# Nanobody design against a DUF5666 domain-containing protein

Target, a DUF5666 domain-containing protein from Pseudoteredinibacter: MNTLRSTFATAVLACAMILPATNASASSVAQKSISELASTSDMIFEGQVVGIRSETIGKKVFTYVTFEVADVVRGKYAQNTVELRYLGGTANGVTMRVGDMKLPSFGERGVYFVEKMAGNTVHPLRGWGQGHFIVKPGSAGDSMYNSLGQAITSISTGKTADTSSPLKINNHTAAGVSMDAGAKQVMDLNSFKDAIRGLK

Starting nanobody, numbered sequentially along its chain: EVQLVESGGGLVQPGGSLRLSCAASGRTSSIRRMGWFRQAPGQEREFVALITVRLGPADYSDSAKGRFTISRDNAKNTVYLQMNSLKPEDTGVYFCAAYELGRSKPAYWGQGTQVTVSS

Predicted structure:
């Protein structure tokens, strides 16, 4: 009895190290309101990716993303840079993939909702993609996009999260964040930051 | 008080290459980001590439990524755009832009240089 369980459990444990358990993905990607993201984040900052490095720790691969901090939108942070740790990446010839994890690219500018500054999480951002906003330059000024590149048009404070389908791990839009495929009135960076500062 | 002067535009066949230059003069110490926007006929001016003037990384539009490379010569206060694998949709006037520290809008624009990609 123990030999059959031990052989199956050993194979399952080996596969689970490469394919993260569904509980981590399902719990962290449930939709949240923009007010909940803001109130439960340790820090919200505008920054630019200035470094990416990966390393192995035990049997896992971690990727460290270093940002130059342009502005602290919420929270207290006095340093010019912040380093956030993501599970996954490639180091020492080993590649570890985590489903639906999108790391910021080198040179990306964004606004990031940091859940906790301590590095024991799978994803450092509150709500994963929901707490990840991209800043794109425009001739009229910097404009806001979600983590999928959709243009943001407004932030609404009275919206509640839709929990009817919490198992969809591709939920990258917080309740209260409006997008428009036509994108004529993309929200500018300063208006976005002011809206976030005004939550609560 | 900052002047931006573009050069290097011209006519090129599809698949060809061009290198644009933008020299900044005047009170350049306030410049934080520099780079390129372009305007095709009948279109709004759109972002192409920006670089942070210190050892900061470059930022590219989706259409530029993988084909264009922005670089900076800090000693000359000059930014370059190497454009490879040019396509007809890259046709337009390319404007140099510069941002002051802490600003989200370009403070300075060059006069523009014409890039035409046609067979």
């Amino acid at each position: 009895m123990n030999t059959l369980r031990s052989t199956f459990a050993t194979a399952v444990l080996a596969c689970a190290m490469i394919l993260p358990a569904t509980n981590a993905s399902a719990s962290s990607v449930a939709q949240k309101s923009i007010s909940e993201l803001a109130s439960t984040s340790d820090m919200i900052f505008e920054g630019q990716v200035v470094g990416i490095r990966s390393e192995t720790i035990g049997k896992k691969v971690f990727t460290y993303v270093t940002f130059e901090v342009a502005d602290v939108v919420r929270g207290k942070y006095a340093q010019n840079t912040v380093e956030l740790r993501y599970l996954g990446g490639t180091a020492n010839g080993v590649t570890m993939r985590v489903g639906d994890m999108k790391l910021p690219s080198f040179g990306e500018r964004g606004v990031y909702f940091v859940e906790k500054m301590a590095g024991n999480t799978v994803h450092p951002l509150r709500g994963w993609g929901q707490g990840h906003f991209i800043v794109k330059p425009g001739s009229a000024g910097d404009s806001m996009y979600n983590s999928l590149g959709q243009a943001i048009t407004s932030i609404s404070t009275g919206k509640t999260a839709d929990t009817s389908s919490p198992l969809k791990i591709n939920n990258h839009t917080a309740a209260g964040v409006s997008m428009d495929a036509g994108a004529k009135q993309v929200m500018d960076l300063n208006s976005f930051k002011d809206a976030i500062r005004g939550l609560k | 008080e900052v002047q931006l002067v573009e050069s290097g535009g011209g006519l090129v066949q599809p698949g060809g290459s061009l290198r644009l230059s933008c020299a900044a003069s005047g009170r350049t110490s306030s410049i934080r980001r520099m780079g390129w926007f372009r305007q095709a006929p009948g279109q709004e001016r759109e972002f192409v590439a920006l670089i942070t003037v210190r050892l900061g990384p470059a930022d590219y539009s989706d259409s530029a990524k993988g084909r264009f490379t922005i670089s900076r010569d800090n000693a000359k206060n000059t930014v370059y755009l190497q454009m490879n694998s040019l396509k007809p949709e890259d046709t337009g006037v390319y404007f140099c832009a510069a941002y002051e520290l802490g600003r989200s809008k370009p403070a300075y624009w060059g006069q523009g240089t014409q890039v035409t990609v046609s067979s």

All structures and binding effects described here are computed predictions, not laboratory measurements.

## Polar positions across the binding loops

Mutant 1 changes the binder's threonine 52 to arginine and serine 104 to phenylalanine. Thr52, in CDR2, hydrogen-bonds to target Gln48. Ser104, in CDR3, pairs backbones with target Asp142 and hydrogen-bonds to Asn190. Is predicted binding enhanced?

Result: No, it is greatly diminished, and no reliable binding position emerges. Either bulky side chain might crowd its site.

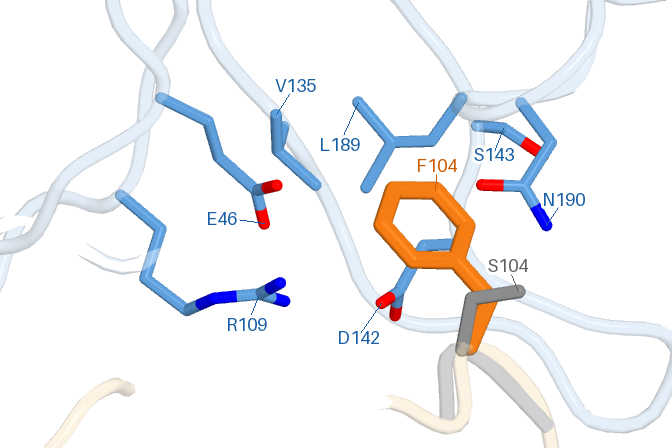
Serine 104 to phenylalanine on the earlier pose, with the old side chain gray, the new one orange and target residues, including Asp142, Leu189 and Asn190, blue. Only one of the repeated predictions is pictured each time, with dashes for its possible hydrogen bonds; the description keeps to bonds found in a majority of the models.

Mutant 2 changes arginine 33 to glutamine and aspartate 59 to asparagine. Arg33, in CDR1, forms a salt bridge with target Asp142 near the like-charged Arg109. Asp59, in CDR2, grazes target Gly107, Val135 and Pro137. Is modelled binding impaired?

Result: Yes, severely, leaving the binder's placement uncertain. Losing the salt bridge is a plausible cause.

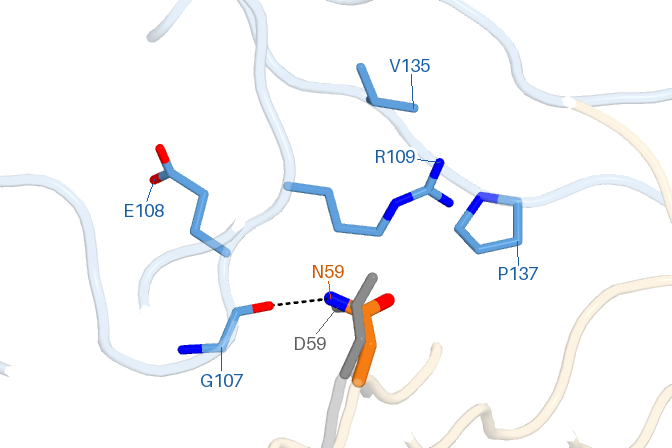
Aspartate 59 to asparagine, near target Gly107, Arg109 and Pro137.

Mutant 3 changes arginine 33 to glycine and alanine 58 to threonine. Arg33 pairs with target Asp142, while Ala58, in CDR2, brushes target Phe106 and Gly107. How does predicted affinity change?

Result: It falls steeply, with no convincing complex. Removing Arg33 is again suspect, though the threonine may contribute.

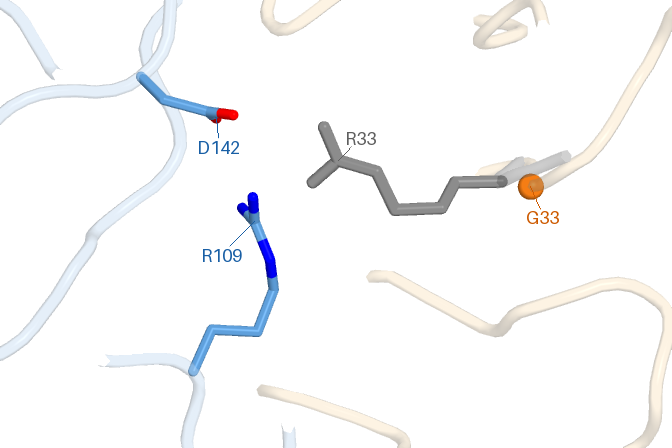
Arginine 33 to glycine on the earlier pose, beside target Arg109 and Asp142.

Mutant 4 changes only arginine 33 to threonine, replacing the partner of target Asp142. Would you expect a weaker binder?

Result: Yes, a far weaker one is predicted, with no dependable pose. This isolates position 33 and suggests that the salt bridge outweighs any repulsion from target Arg109.

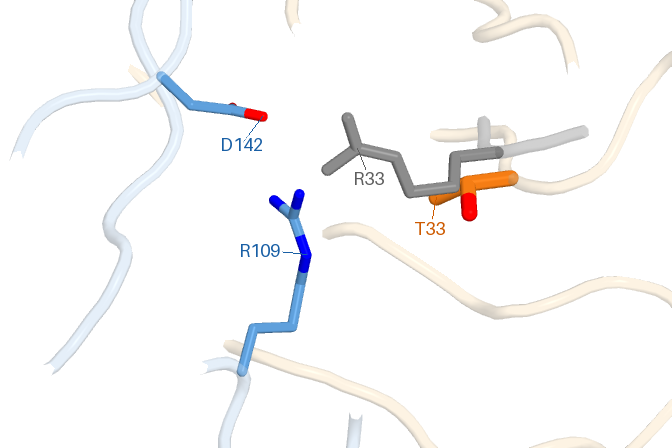
Arginine 33 to threonine, beside target Arg109 and Asp142.

Mutant 5 changes arginine 33 to lysine, opposite target Asp142, and tyrosine 99 to aspartate. Tyr99, in CDR3, lightly contacts target Pro137, Gly138 and Asp142. Is predicted binding compromised?

Result: Yes, badly, and the binder cannot be placed reliably. Lysine may lack arginine's reach and geometry, or the new aspartate may repel target Asp142.

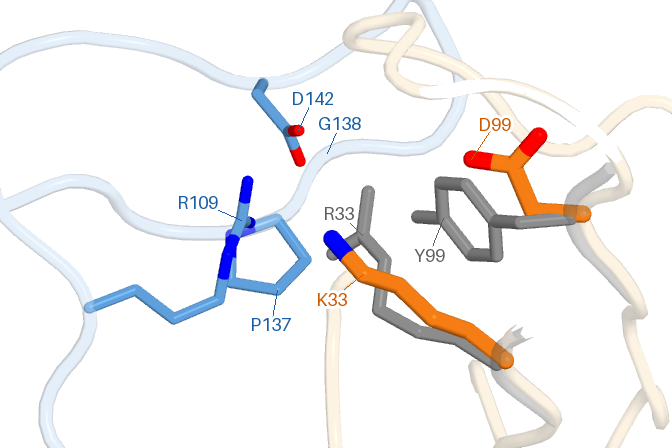
Arginine 33 to lysine and tyrosine 99 to aspartate on the earlier pose, near target Arg109, Pro137 and Asp142.

## CDR2 and CDR3 along the target's strands and loops

Mutant 6, still made from the starting sequence, changes only aspartate 59 to asparagine. Asp59 skims target Gly107, Val135 and Pro137. Does predicted binding survive intact?

Result: Yes, and it improves, making this the working design. Asn59 rests against target Pro137, perhaps because a neutral amide is easier to bury than a charge. Binder Arg32 gains a hydrogen bond to target Gln48, and framework Phe47 gains one to target Ser139, although some packing elsewhere is lost. Mutant 2's setback therefore probably comes from position 33.

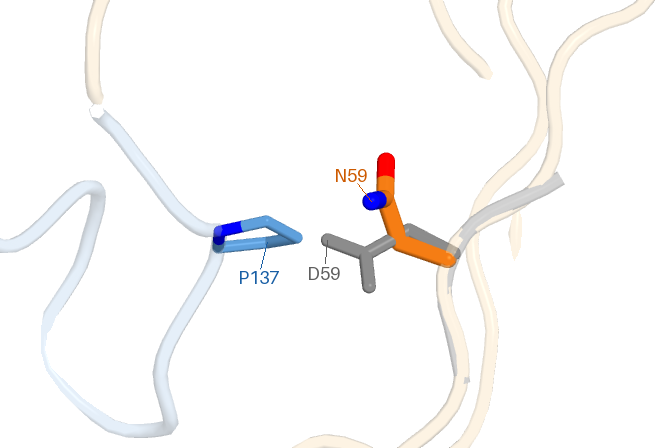
Aspartate 59 to asparagine beside target Pro137, with the old binder laid onto the new pose.

Mutant 7 changes leucine 55 to isoleucine and proline 57 to phenylalanine in CDR2. Leu55 lies against target Gln48, Val50 and Phe106, and Pro57 against target Phe106 and Gly107. Is modelled binding enhanced?

Result: Yes, and both changes join the working design. Each position keeps its partners, so a closer fit to this largely hydrophobic patch may explain the gain, though neither change is tested alone. Binder Leu101 now meets target Ala70. Target Gln48 loses its hydrogen bonds to binder Arg32 and Thr52, and packs against the threonine instead.

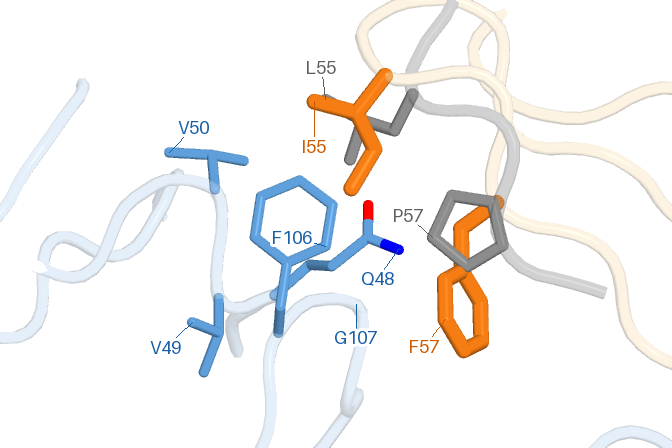
Leucine 55 to isoleucine and proline 57 to phenylalanine, with target Gln48, Val50, Phe106 and Gly107.

Mutant 8 changes asparagine 59 to tyrosine, where the binder leans on target Pro137. Is predicted binding impaired?

Result: No, it is preserved, but the working design keeps Asn59. Tyr59 hydrogen-bonds to target Gln48 and the Gly107 backbone, and lies against Arg109 and Pro137. Why these extra contacts bring no gain is unclear.

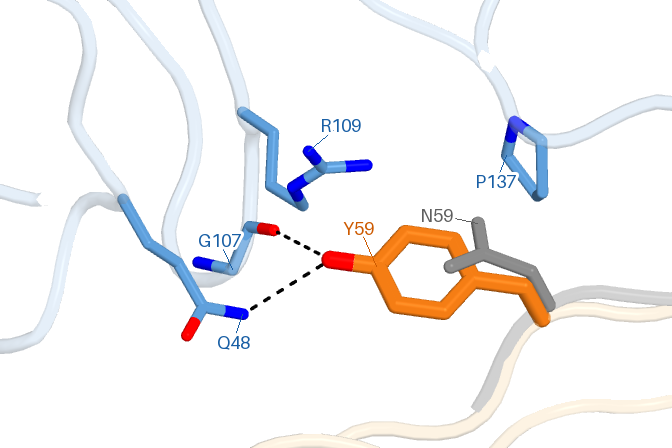
Asparagine 59 to tyrosine, among target Gln48, Gly107, Arg109 and Pro137.

Mutant 9 changes lysine 105 to arginine in CDR3. Lys105 only just reaches target Ala140 and Gly141. What happens to predicted affinity?

Result: It holds steady, and the change is not kept. Arg105 hydrogen-bonds to the backbone of target Ala140, which may merely replace a bond to water.

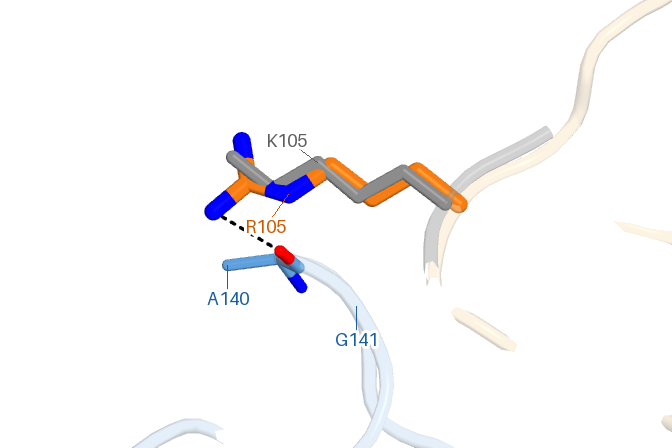
Lysine 105 to arginine, beside target Ala140 and Gly141.

Mutant 10 changes threonine 52 to asparagine and asparagine 59 to tyrosine. The old residues touch target Gln48 and Pro137, respectively. Might this make a weaker binder?

Result: Not weaker, just about equivalent in the prediction, so the working design stands. Asn52 hydrogen-bonds to target Gln48 and Tyr59 repeats its earlier contacts. Binder Arg33 stops packing against target Arg109, possibly offsetting any benefit.

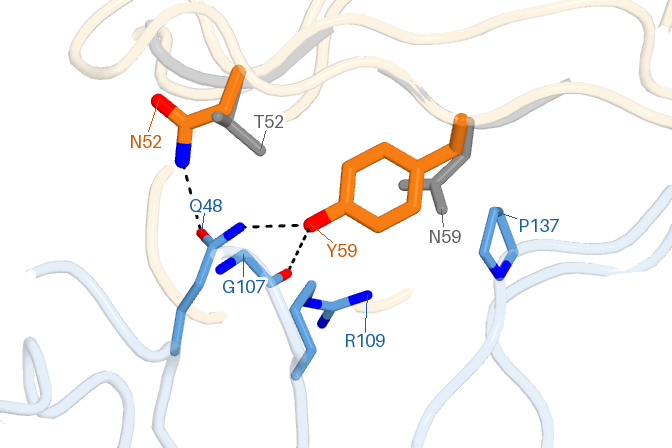
Threonine 52 to asparagine and asparagine 59 to tyrosine, with target Gln48, Gly107, Arg109 and Pro137.

Mutant 11 changes threonine 52 to asparagine and glutamate 100 to proline. Thr52 sits against target Gln48, while Glu100, in CDR3, makes no lasting target contact. Does modelled binding survive intact?

Result: Yes, and it improves, so both changes enter the working design. Asn52 hydrogen-bonds to target Gln48, while Pro100 finds no consistent partner. That bond brings no net gain in mutant 10, so proline may help by stiffening the loop or removing a charge, but it is never tested alone.

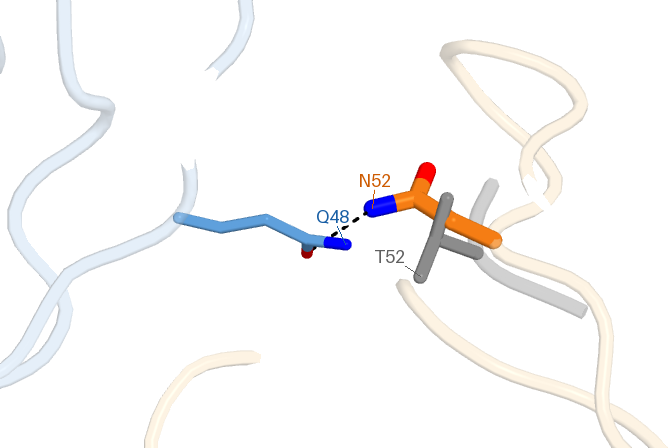
Threonine 52 to asparagine, beside target Gln48.

## CDR3 beside target Asp142

Mutant 12 changes leucine 101 to lysine and serine 104 to glycine. Leu101 packs against target Glu68 and Ala70. Ser104 hydrogen-bonds to target Asp142 and Asn190 and nestles against Asp142 and Leu189. Is predicted binding enhanced?

Result: No, it is diminished. Lys101 makes only glancing contacts, and Gly104 keeps just the backbone bond to target Asp142. Reduced packing at either position, or a floppier loop, could be responsible.

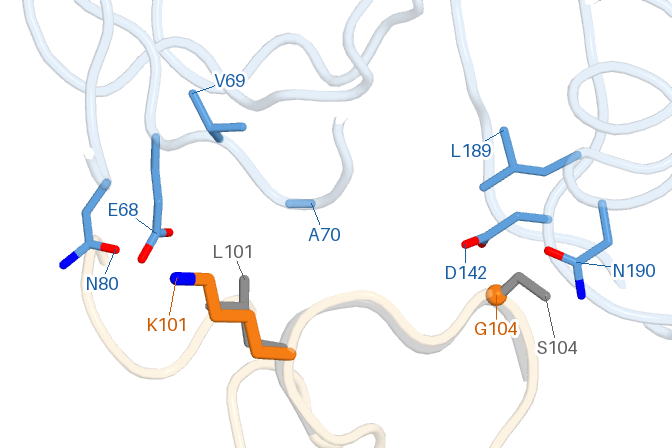
Leucine 101 to lysine and serine 104 to glycine, with target Glu68, Ala70, Asp142 and Asn190.

Mutant 13 changes serine 104 to alanine, at the same site among target Asp142, Leu189 and Asn190. Is computed binding impaired?

Result: No, it is preserved, though the working design retains serine. Ala104 keeps the backbone bond and the packing, so the hydrogen bond to target Asn190 appears dispensable.

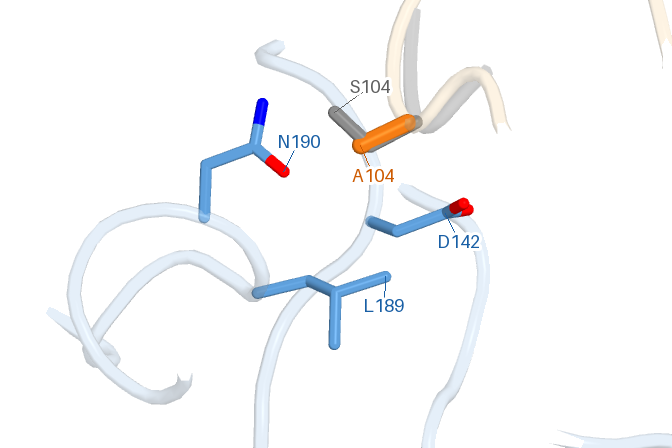
Serine 104 to alanine, with target Asp142, Leu189 and Asn190.

## CDR2 side chains and the CDR3 backbone

Mutant 14 changes arginine 54 to tyrosine and phenylalanine 57 to leucine in CDR2. Arg54 forms a salt bridge with target Glu68, and Phe57 covers target Phe106 and Gly107. How does predicted affinity respond?

Result: It falls sharply. Tyr54 has no stable contact, Leu57 settles against target Val50 and Phe106, and binder Arg33, Ile55 and Leu101 lose some packing. The missing salt bridge, the missing ring at position 57, or both may be to blame.

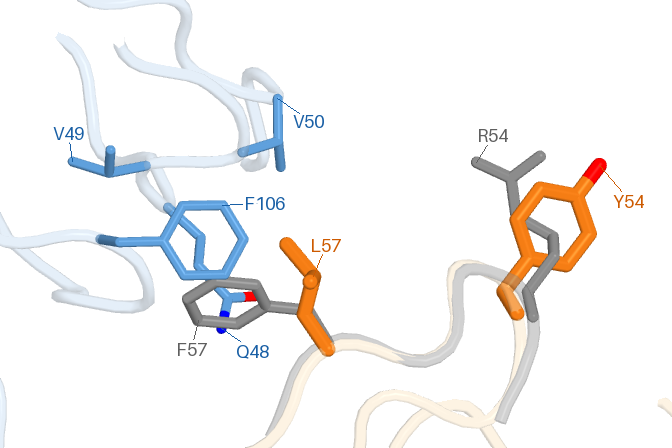
Arginine 54 to tyrosine and phenylalanine 57 to leucine near target Val50 and Phe106, with the old binder laid onto the new pose.

Mutant 15 changes leucine 50 to serine and isoleucine 55 to phenylalanine in CDR2. Leu50 contacts target Pro137, and Ile55 contacts target Gln48, Val50 and Phe106. Would this be a weaker binder?

Result: Yes, it is predicted to be much weaker, with no trustworthy pose. Serine probably gives up hydrophobic packing, and phenylalanine may fit poorly.

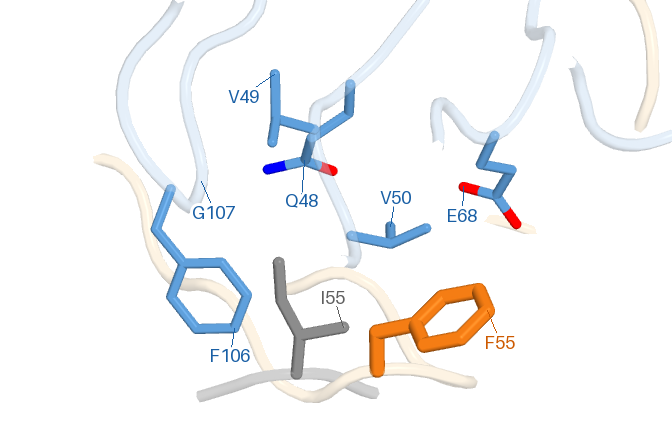
Isoleucine 55 to phenylalanine, near target Gln48, Val50 and Phe106.

Mutant 16 changes arginine 54 to histidine and isoleucine 55 to phenylalanine. Arg54 pairs with target Glu68, and Ile55 spans target Gln48, Val50 and Phe106. Is modelled binding compromised?

Result: Yes, it is. His54 holds no steady contact and Phe55 keeps only target Val50, although binder Phe57 picks up target Gln48. Both replacements tried for Arg54 lose the salt bridge, suggesting that it matters, but neither is tested alone.

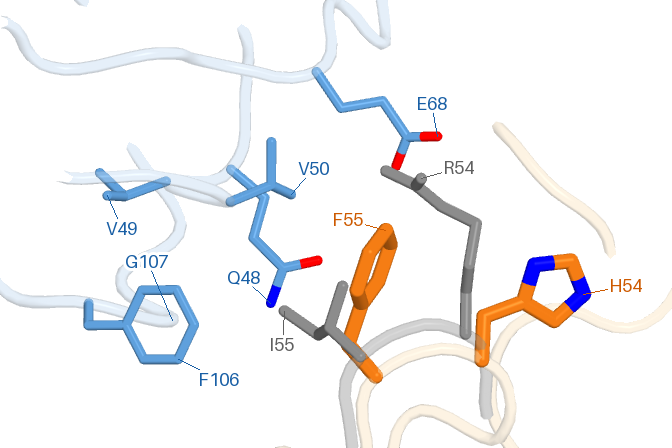
Arginine 54 to histidine and isoleucine 55 to phenylalanine, with target Gln48, Val50, Glu68 and Phe106.

Mutant 17 changes serine 104 to proline. Ser104 pairs backbones with target Asp142 and also contacts Leu189 and Asn190. Does predicted binding survive intact?

Result: No, it weakens greatly. Pro104 disengages, and binder Phe47, Ile55 and Asn59 also lose contacts. Proline restricts the backbone and lacks an amide hydrogen, which probably breaks the pairing that serine, alanine and glycine all maintain.

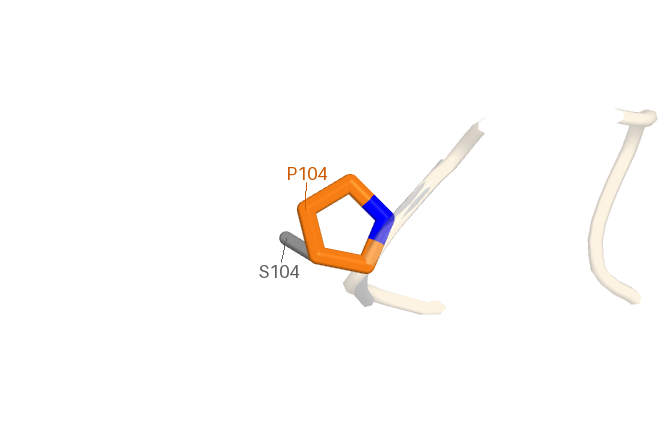
Serine 104 to proline, with the old binder laid onto the new pose.

Mutant 18 changes leucine 50 to phenylalanine and phenylalanine 57 to tryptophan. Leu50 rests on target Pro137, and Phe57 on target Phe106 and Gly107. Is predicted binding enhanced?

Result: No, it is greatly diminished. Trp57 keeps the same partners, but Phe50 scarcely reaches target Pro137, and binder Arg33 and Ile55 lose some packing. The larger side chains may push the surfaces out of alignment.

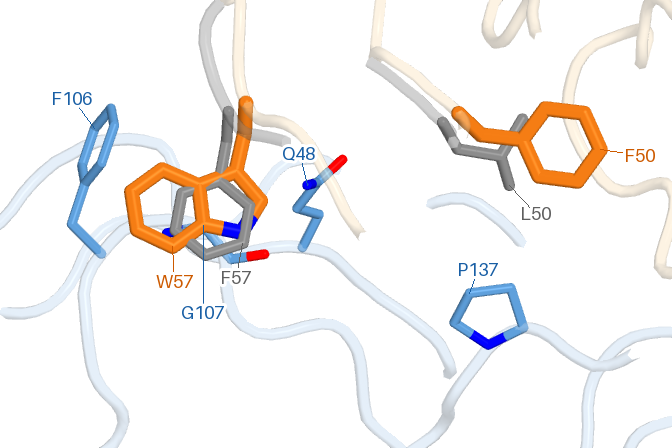
Leucine 50 to phenylalanine and phenylalanine 57 to tryptophan, with target Phe106, Gly107 and Pro137.

## The whole interface

The best design overall is mutant 11, with a confidently modelled interface and far better predicted binding than the start. It carries threonine 52 to asparagine, leucine 55 to isoleucine, proline 57 to phenylalanine, aspartate 59 to asparagine and glutamate 100 to proline.

Final sequence: EVQLVESGGGLVQPGGSLRLSCAASGRTSSIRRMGWFRQAPGQEREFVALINVRIGFANYSDSAKGRFTISRDNAKNTVYLQMNSLKPEDTGVYFCAAYPLGRSKPAYWGQGTQVTVSS

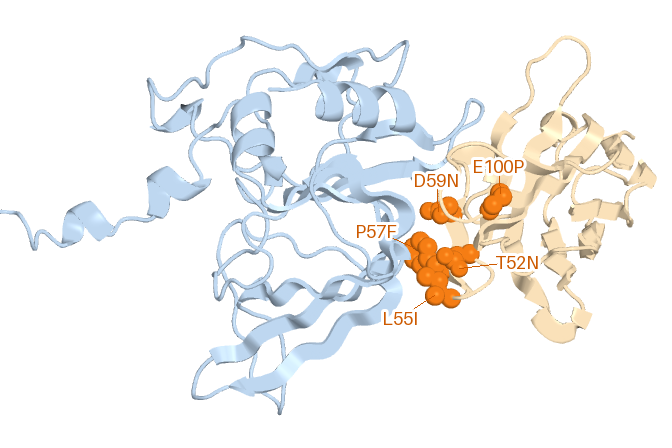
The final complex, with the target pale blue, the binder pale orange and side chains that differ from the start as orange spheres.

The predictions favor a binder that offers arginines to the target's acidic residues. Arg33 opposite target Asp142 has the clearest support, while Arg32 and Arg54 pair with target Glu68.

They also favor closely fitted hydrophobic side chains: Ile55 and Phe57 around target Phe106, Phe47 and Leu50 on target Pro137, and Leu101 on target Ala70. Binder position 59 does best with a neutral residue, either asparagine or tyrosine, and Asn52 with Pro100 is favored as a pair. Position 104 suits a small residue, serine or alanine, that can pair backbones with target Asp142.

The predictions argue against replacing Arg33 or putting proline at 104. Paired changes also caution against replacing Leu50 or Arg54 and against enlarging residues 55 and 57. Extra hydrogen bonds alone do not reliably raise predicted affinity.